# Reading a nanobody interface on a Hyphomicrobiales invasion protein

The site on this invasion protein from Hyphomicrobiales poses a problem of mixed chemistry: its strands and loops set nonpolar side chains beside charged ones and exposed backbone. A binder has to cover the greasy parts while giving polar groups suitable partners.

Target sequence: MKHLTSPTVLLALICAGSAFAQAQRSPAAAQGQQRPAAAAPAPGGVSQPDNTTATYGDWTHRCQQGVGTRICEVVQTLQVQGQQGPVALVAVGRPVKTEPYKLVVQVAPNVTLGPNAGVRVALGEKDEGTLAAFSRCIPGGCFAEVSMSEDLLKRWRGYSDGGQLRFQDAANRPVTLPFSFRGFQAAAEALAREP

Starting nanobody (VHH): QVQLVESGGSLVQPGGSLRLSCAASGRITSNLVMGWFRQAPGKEREFVAAIFWSSGSTNYADSAKGRFTLSRDNTKNTVYLQMNSLKPDDTAVYYCAARDYFSGRDPSPRKIYWGQGTQVTVSS

Co-folded model of the target and the binder:
Amino acid sequence: MKHLTSPTVLLALICAGSAFAQAQRSPAAAQGQQRPAAAAPAPGGVSQPDNTTATYGDWTHRCQQGVGTRICEVVQTLQVQGQQGPVALVAVGRPVKTEPYKLVVQVAPNVTLGPNAGVRVALGEKDEGTLAAFSRCIPGGCFAEVSMSEDLLKRWRGYSDGGQLRFQDAANRPVTLPFSFRGFQAAAEALAREP
Amino acid sequence: QVQLVESGGSLVQPGGSLRLSCAASGRITSNLVMGWFRQAPGKEREFVAAIFWSSGSTNYADSAKGRFTLSRDNTKNTVYLQMNSLKPDDTAVYYCAARDYFSGRDPSPRKIYWGQGTQVTVSS
């Protein structure tokens, strides 16, 4: 019962802008390198600026620094009419070019957990969808992920209708959230050109 | 959430070899990227090598290619940097680093975890 621990409270504690204080806020960021060894490394070979974004229809291609390379993804945030702020996020990316793409869905923390719990990501109403299994929950939401095969990525690049995210809320009720493929092909091409 | 402890730094002669270890503890996931950076006196910290935990795929800086090999032992949650044909220019404090790769809006996965460093000295 108490095991999901106040999703709202956890949201505030971790995803609040103040959380950046621990990782990036370095107030003075002044030196970025004030903790001699652990502070702000100067990774060679990455372009400046360290964070970039570009929008393709309903998708955003965004990049940031990783360990030795940039980490890039294409992402869509989902909103529901009448709700404040996004209710879900769909992202496709990979840690390095030699790895398969990973599909990640973030939904609100109020979901059913357990074996085989996750988000079905479907191309239209008749598609059974691909199960992205829940891997973890934090105050910002629960994350579902699955490796994205080349065949699935090819289907996504060629798809032009709406998609669906399907999962169960904490009361075991079915939830369906629509998402868009508008701009995905162009965003995915941009992602593929990253080293 | 992740703690990194380096070991293996030592004094070696030019042309010698040395093996560094970085043991990871805490919450280790299949999406972890681990690697090594180094900082010579008076210079900026520079990237040396990285490995993606789940696949073992590696990436090396040009200064490390051909001389350094990065590997992992999943049973010990440890990565190793084998350094061969060492030169005085390799003298530096070597730092282990790790980042959990997750897509989404969670700022926690974007934090780079750092070890305390281990000194490598190649004396001519």

All structures and binding effects here are predicted by computation, not measured. Numbering runs sequentially along each chain rather than following an antibody scheme. Each round edits the binder and compares it with the reference, the best design so far.

## Round 1

Q: What does S to R at position 103, in CDR3, do?

A: The design ranks better and becomes the reference. Serine only grazes target E73. Arginine hydrogen-bonds to target Q64, uses its backbone to bond to E73, and lies against target R62 despite their like charges. The pose shifts, and binder R105 gains contacts with target P86 and A88, so the benefit may extend beyond the edited residue.

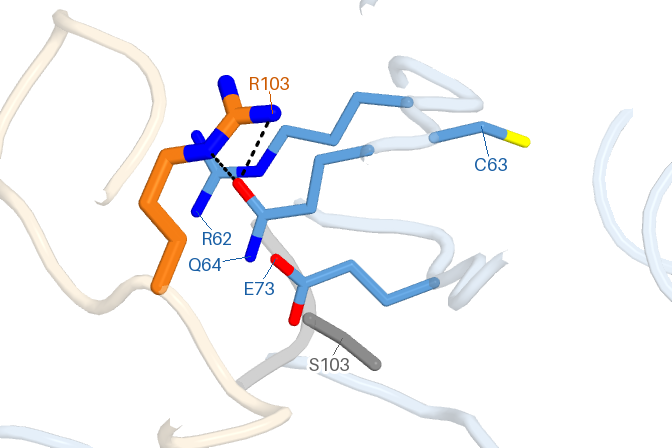
S to R at 103 near target R62, Q64 and E73, with the old binder laid onto the new pose (old side chain gray, new orange, target blue). Only one of the repeated predictions is pictured each time, with dashes for its possible hydrogen bonds; the description keeps to bonds found in a majority of the models.

## Round 2

Q: How does F to L at position 102, in CDR3, fare?

A: Predicted affinity decreases sharply, so the reference stands. Phenylalanine rests against target E73, A91, G93, K102 and V104, whereas the leucine variant cannot be placed reliably. Leucine is also hydrophobic, which suggests that the ring's size or flat shape matters.

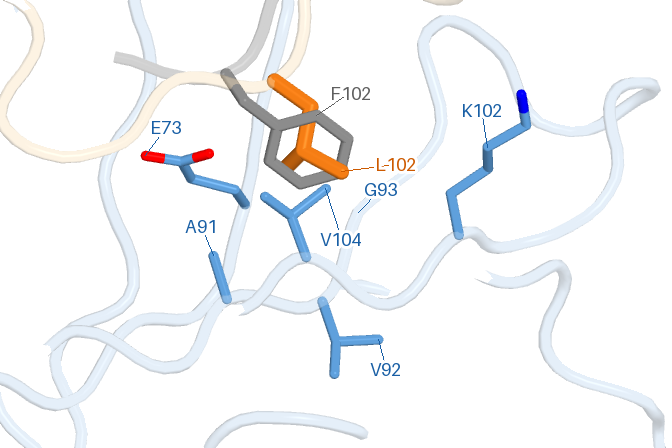
F to L at 102, with target E73, A91, G93, K102 and V104.

## Round 3

Q: What follows from A to L at position 97, at the start of CDR3?

A: It ranks worse and is dropped. Alanine's methyl group touches target V67, in a loop. With leucine no dependable pose emerges, perhaps because the larger side chain crowds that valine.

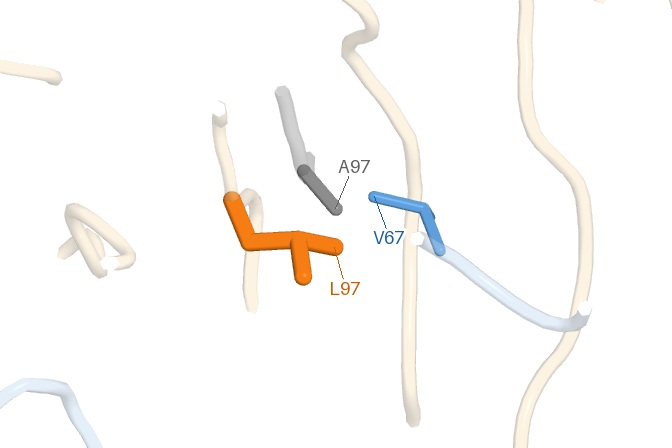
A to L at 97, beside target V67.

## Round 4

Q: What is the effect of S to R at position 57, in CDR2?

A: The edit is predicted to be tolerated, ranking about level, and the reference keeps serine. A hydrogen bond to target E99 becomes a salt bridge. The cost of desolvating charges and ordering a long side chain may cancel the added attraction.

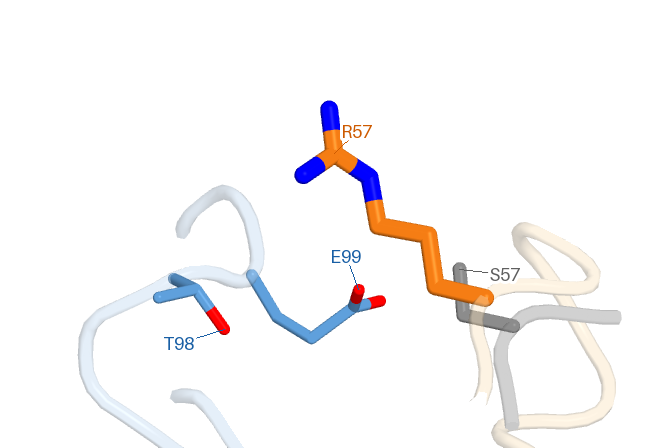
S to R at 57, with target T98 and E99.

## Round 5

Q: How does the design respond to G to R at position 104, in CDR3?

A: It is expected to be a much weaker binder, and glycine stays. The glycine backbone hydrogen-bonds to target R62; the variant has no trustworthy pose. Arginine could lack room, repel R62, or disfavor a backbone shape that glycine allows.

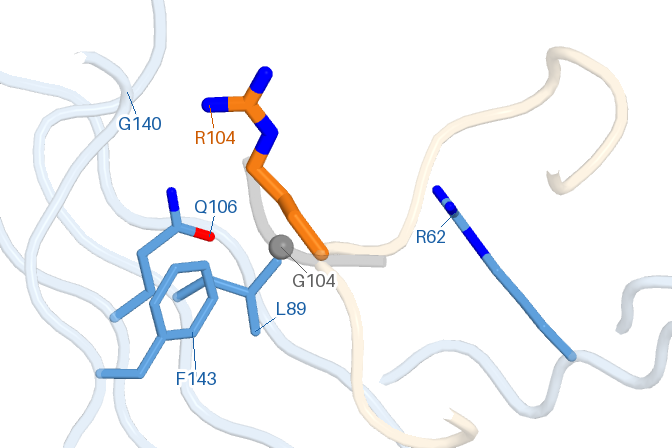
G to R at 104, among target R62, L89, Q106, G140 and F143.

## Round 6

Q: What happens with F to Y at position 52, in CDR2, plus Y to Q at position 101, in CDR3?

A: Predicted affinity increases, and both edits enter the reference. Tyrosine 52 covers target P95, V96 and E99 just as phenylalanine does. Glutamine 101 keeps tyrosine's contacts with target I71 and P95, adds R94, and hydrogen-bonds to the G93 backbone, a natural partner for an amide. Binder D100 loses its salt bridge to target R136. Neither edit is tested alone, so the credit cannot be divided.

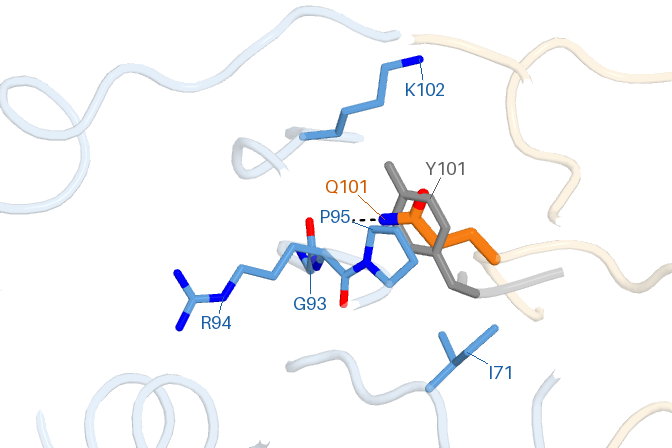
Y to Q at 101, with target I71, G93, R94 and P95.

## Round 7

Q: What comes of S to E at position 57, in CDR2, together with F to A at position 102, in CDR3?

A: The pair ranks far worse and is discarded. No reliable pose remains. Glutamate may repel target E99, serine's hydrogen-bond partner, while alanine removes the ring lying over target A91, V92, G93 and V104. Either or both could be responsible.

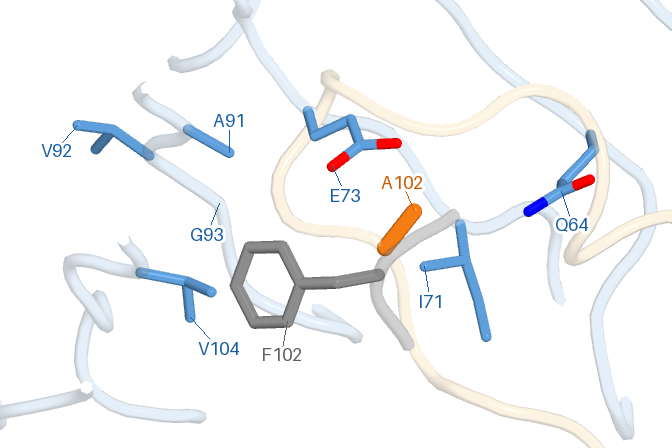
F to A at 102, laid onto the earlier design's pose, with target E73, A91, V92, G93 and V104.

## Round 8

Q: How does F to R at position 102, in CDR3, compare?

A: It is predicted to be severely damaging, and phenylalanine remains. The variant finds no convincing placement. Although target E73 offers an opposite charge, a flexible, charged chain seems a poor substitute for a ring on the nonpolar surface around target A91 and V104.

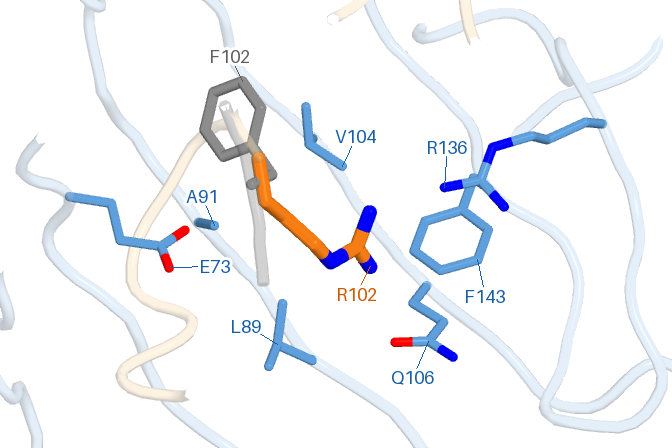
F to R at 102, laid onto the earlier design's pose, with target E73, A91, V104 and R136.

## Round 9

Q: What does S to W at position 30, in CDR1, bring?

A: The modelled interaction gets much weaker, so serine is retained. Tryptophan preserves the hydrogen bond to target E145 and adds packing there. However, binder N31 loses its bond to target K102, and binder R103 its backbone bond to target E73. The bulky ring may disturb contacts worth more than its own.

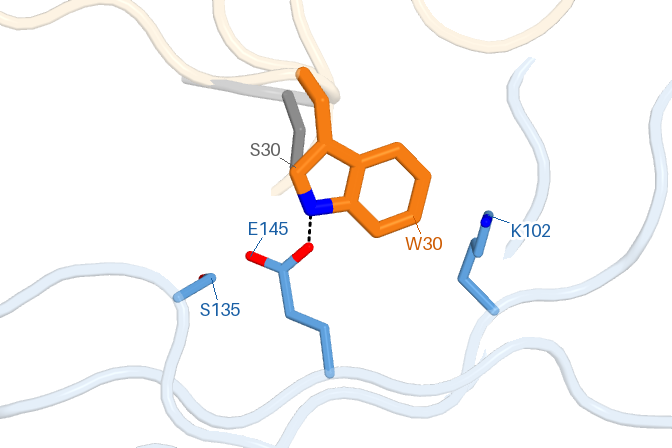
S to W at 30, with target K102, S135 and E145.

## Round 10

Q: Where does R to F at position 99, in CDR3, leave the design?

A: It ranks worse, leaving the reference unchanged. Arginine contacts target Q64 and I71 and hydrogen-bonds to the Q65 backbone. Phenylalanine gives up that bond and adds packing on target G66 and V67, while binder R110 gains a bond to Q64. Binder V33 and F47 lose V67, and binder I112 loses Q65, so the ring may displace its neighbors.

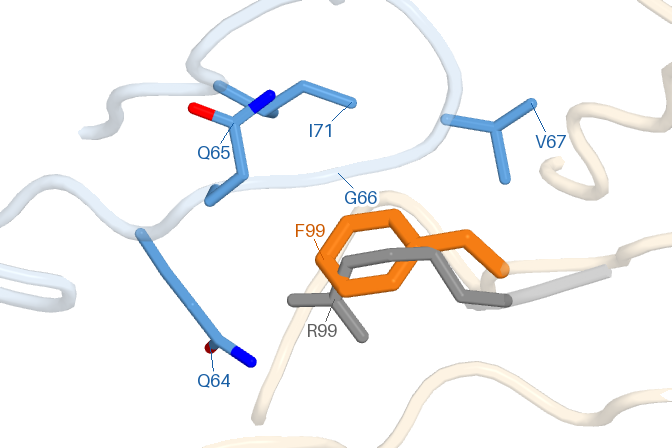
R to F at 99, with target Q64, Q65, G66, V67 and I71.

## Round 11

Q: What about A to M at position 97, in CDR3?

A: Predicted affinity decreases steeply, and the edit is rejected. Alanine's contact with target V67 gives way to an unresolved pose. Methionine is more flexible than leucine, but apparently still too large.

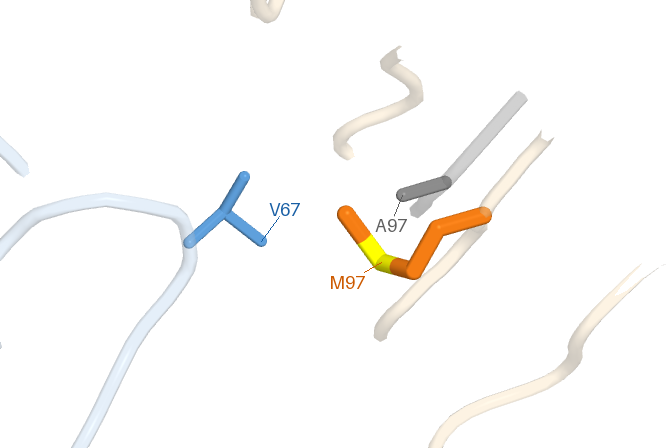
A to M at 97, beside target V67.

## Round 12

Q: How do R to S at position 27, in CDR1, and A to F at position 97, in CDR3, fare together?

A: They rank far worse, and neither is kept. In the reference, arginine only brushes target I138 and P139, and alanine meets target V67. The variant has no dependable pose. Earlier rounds cast suspicion on bulk at 97, but this pair cannot separate the causes.

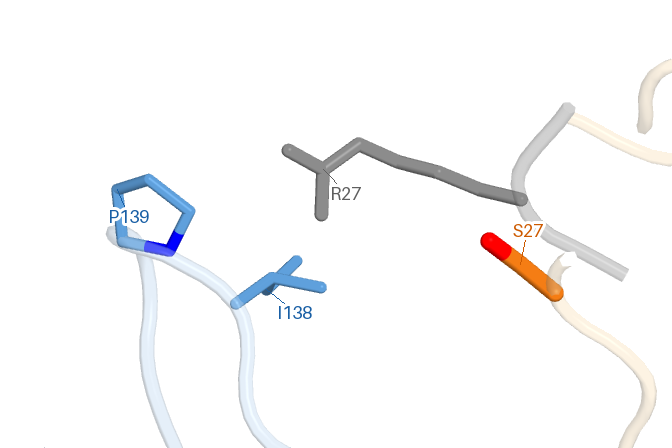
R to S at 27, with target I138 and P139.

## Round 13

Q: What does A to F at position 97, in CDR3, do alone?

A: This design is expected to be a far weaker binder, so alanine stays. Again the complex cannot be placed reliably, consistent with little space beside target V67. This edit suffices to explain round 12, leaving the effect at 27 unknown.

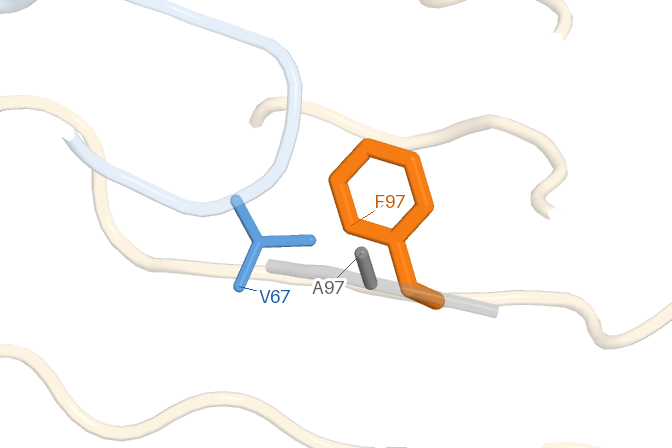
A to F at 97, beside target V67.

## Round 14

Q: What results from F to S at position 102, in CDR3?

A: The variant ranks far worse and is set aside. No credible pose is found. A small, polar serine presumably cannot cover the strand surface spanning target A91 to G93 and V104 as the ring does.

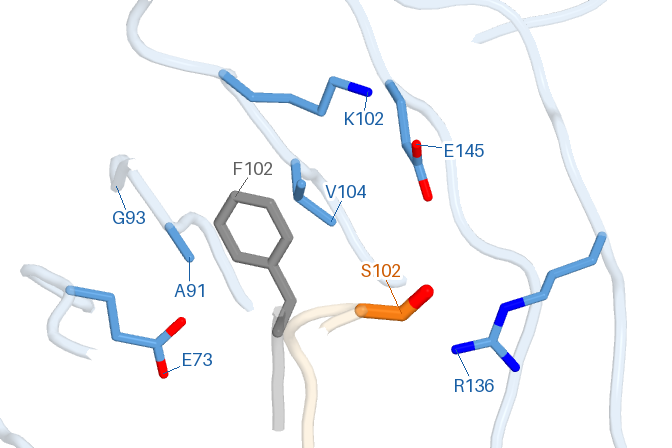
F to S at 102, with target E73, A91, G93, K102 and V104.

## Round 15

Q: What happens with Y to R at position 52, in CDR2, and R to V at position 105, in CDR3?

A: The modelled interaction gets far weaker, and the reference holds. Arginine 52 keeps target P95 but loses V96 and E99. Valine 105 retains packing on target P86, L89 and Q106 and its backbone bond to Q106. It loses target A88 and, lacking side-chain donors, the bonds to the target P86 and G140 backbones. The pose shifts and other CDR3 contacts rearrange, so neither edit can be singled out.

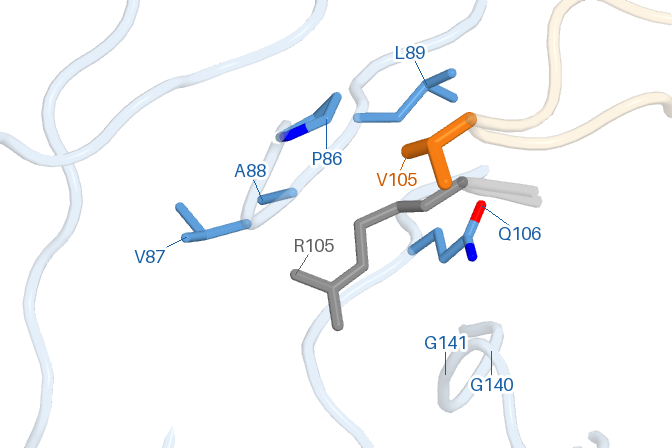
R to V at 105, with target P86, A88, L89, Q106 and G140.

## Round 16

Q: What is the effect of R to V at position 99, in CDR3?

A: The edit is predicted to be advantageous and joins the reference. Valine trades arginine's contacts with target Q64, Q65 and I71 for packing on G66 and V67. Binder D100 regains its salt bridge to target R136, and binder R110 bonds to and packs against Q64.

As with phenylalanine, binder V33 and I112 lose contacts, but here binder F47 keeps V67. A compact hydrophobic group may fit this loop with less disruption.

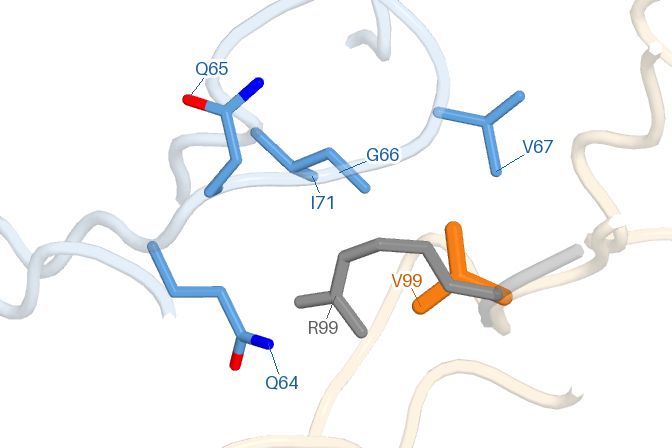
R to V at 99, with target Q64, Q65, G66, V67 and I71.

## Round 17

Q: What follows from F to R at position 102 plus P to K at position 109, both in CDR3?

A: The combination ranks far worse and is not adopted. Phenylalanine covers its strand patch and proline touches target N51, but the variant has no reliable pose. Arginine 102 alone is already strongly unfavorable in round 8, so lysine's contribution remains unclear.

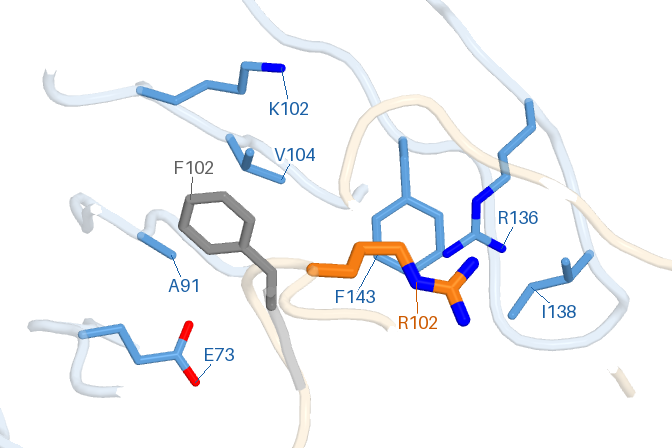
F to R at 102, laid onto the earlier design's pose, with target E73, A91, K102 and V104.

## The overall best design

The round 16 design carries F to Y at 52, R to V at 99, Y to Q at 101 and S to R at 103. It ranks far better than the start, and its interface is predicted with confidence.

Final sequence: QVQLVESGGSLVQPGGSLRLSCAASGRITSNLVMGWFRQAPGKEREFVAAIYWSSGSTNYADSAKGRFTLSRDNTKNTVYLQMNSLKPDDTAVYYCAAVDQFRGRDPSPRKIYWGQGTQVTVSS

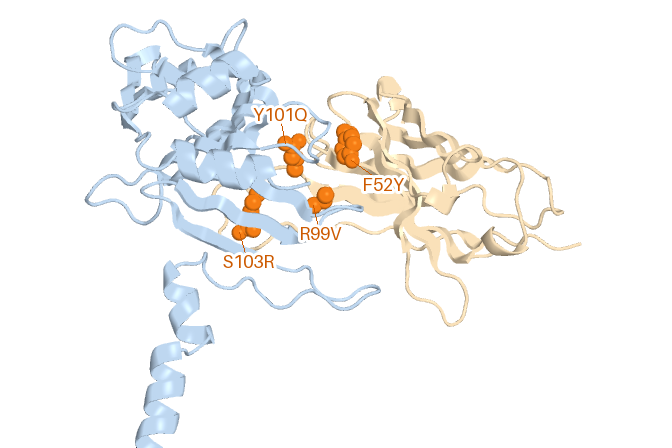
The final complex, with the target pale blue, the binder pale orange and side chains that differ from the start as orange spheres.

## What this target wants

The predictions favor an interface centered on the binder's CDR3. They call for phenylalanine at 102 over target A91, V92, G93 and V104, glycine at 104 by target R62, and arginine at 103. Beside target V67, they prefer small nonpolar side chains: alanine at 97 and valine at 99.

Binder Q101 and R105 supply hydrogen bonds to target backbone, and binder Y52 covers target P95 and V96, though these positions are tested only in pairs. Small polar binder residues serve the charged edges: S30 and N31 at target E145, and S55 and S57 at target E99, where arginine at 57 adds no clear benefit.

The predictions argue against replacing the ring at 102, enlarging 97 or 104, and putting bulky aromatics at 30 or 99, where added packing comes with lost contacts elsewhere.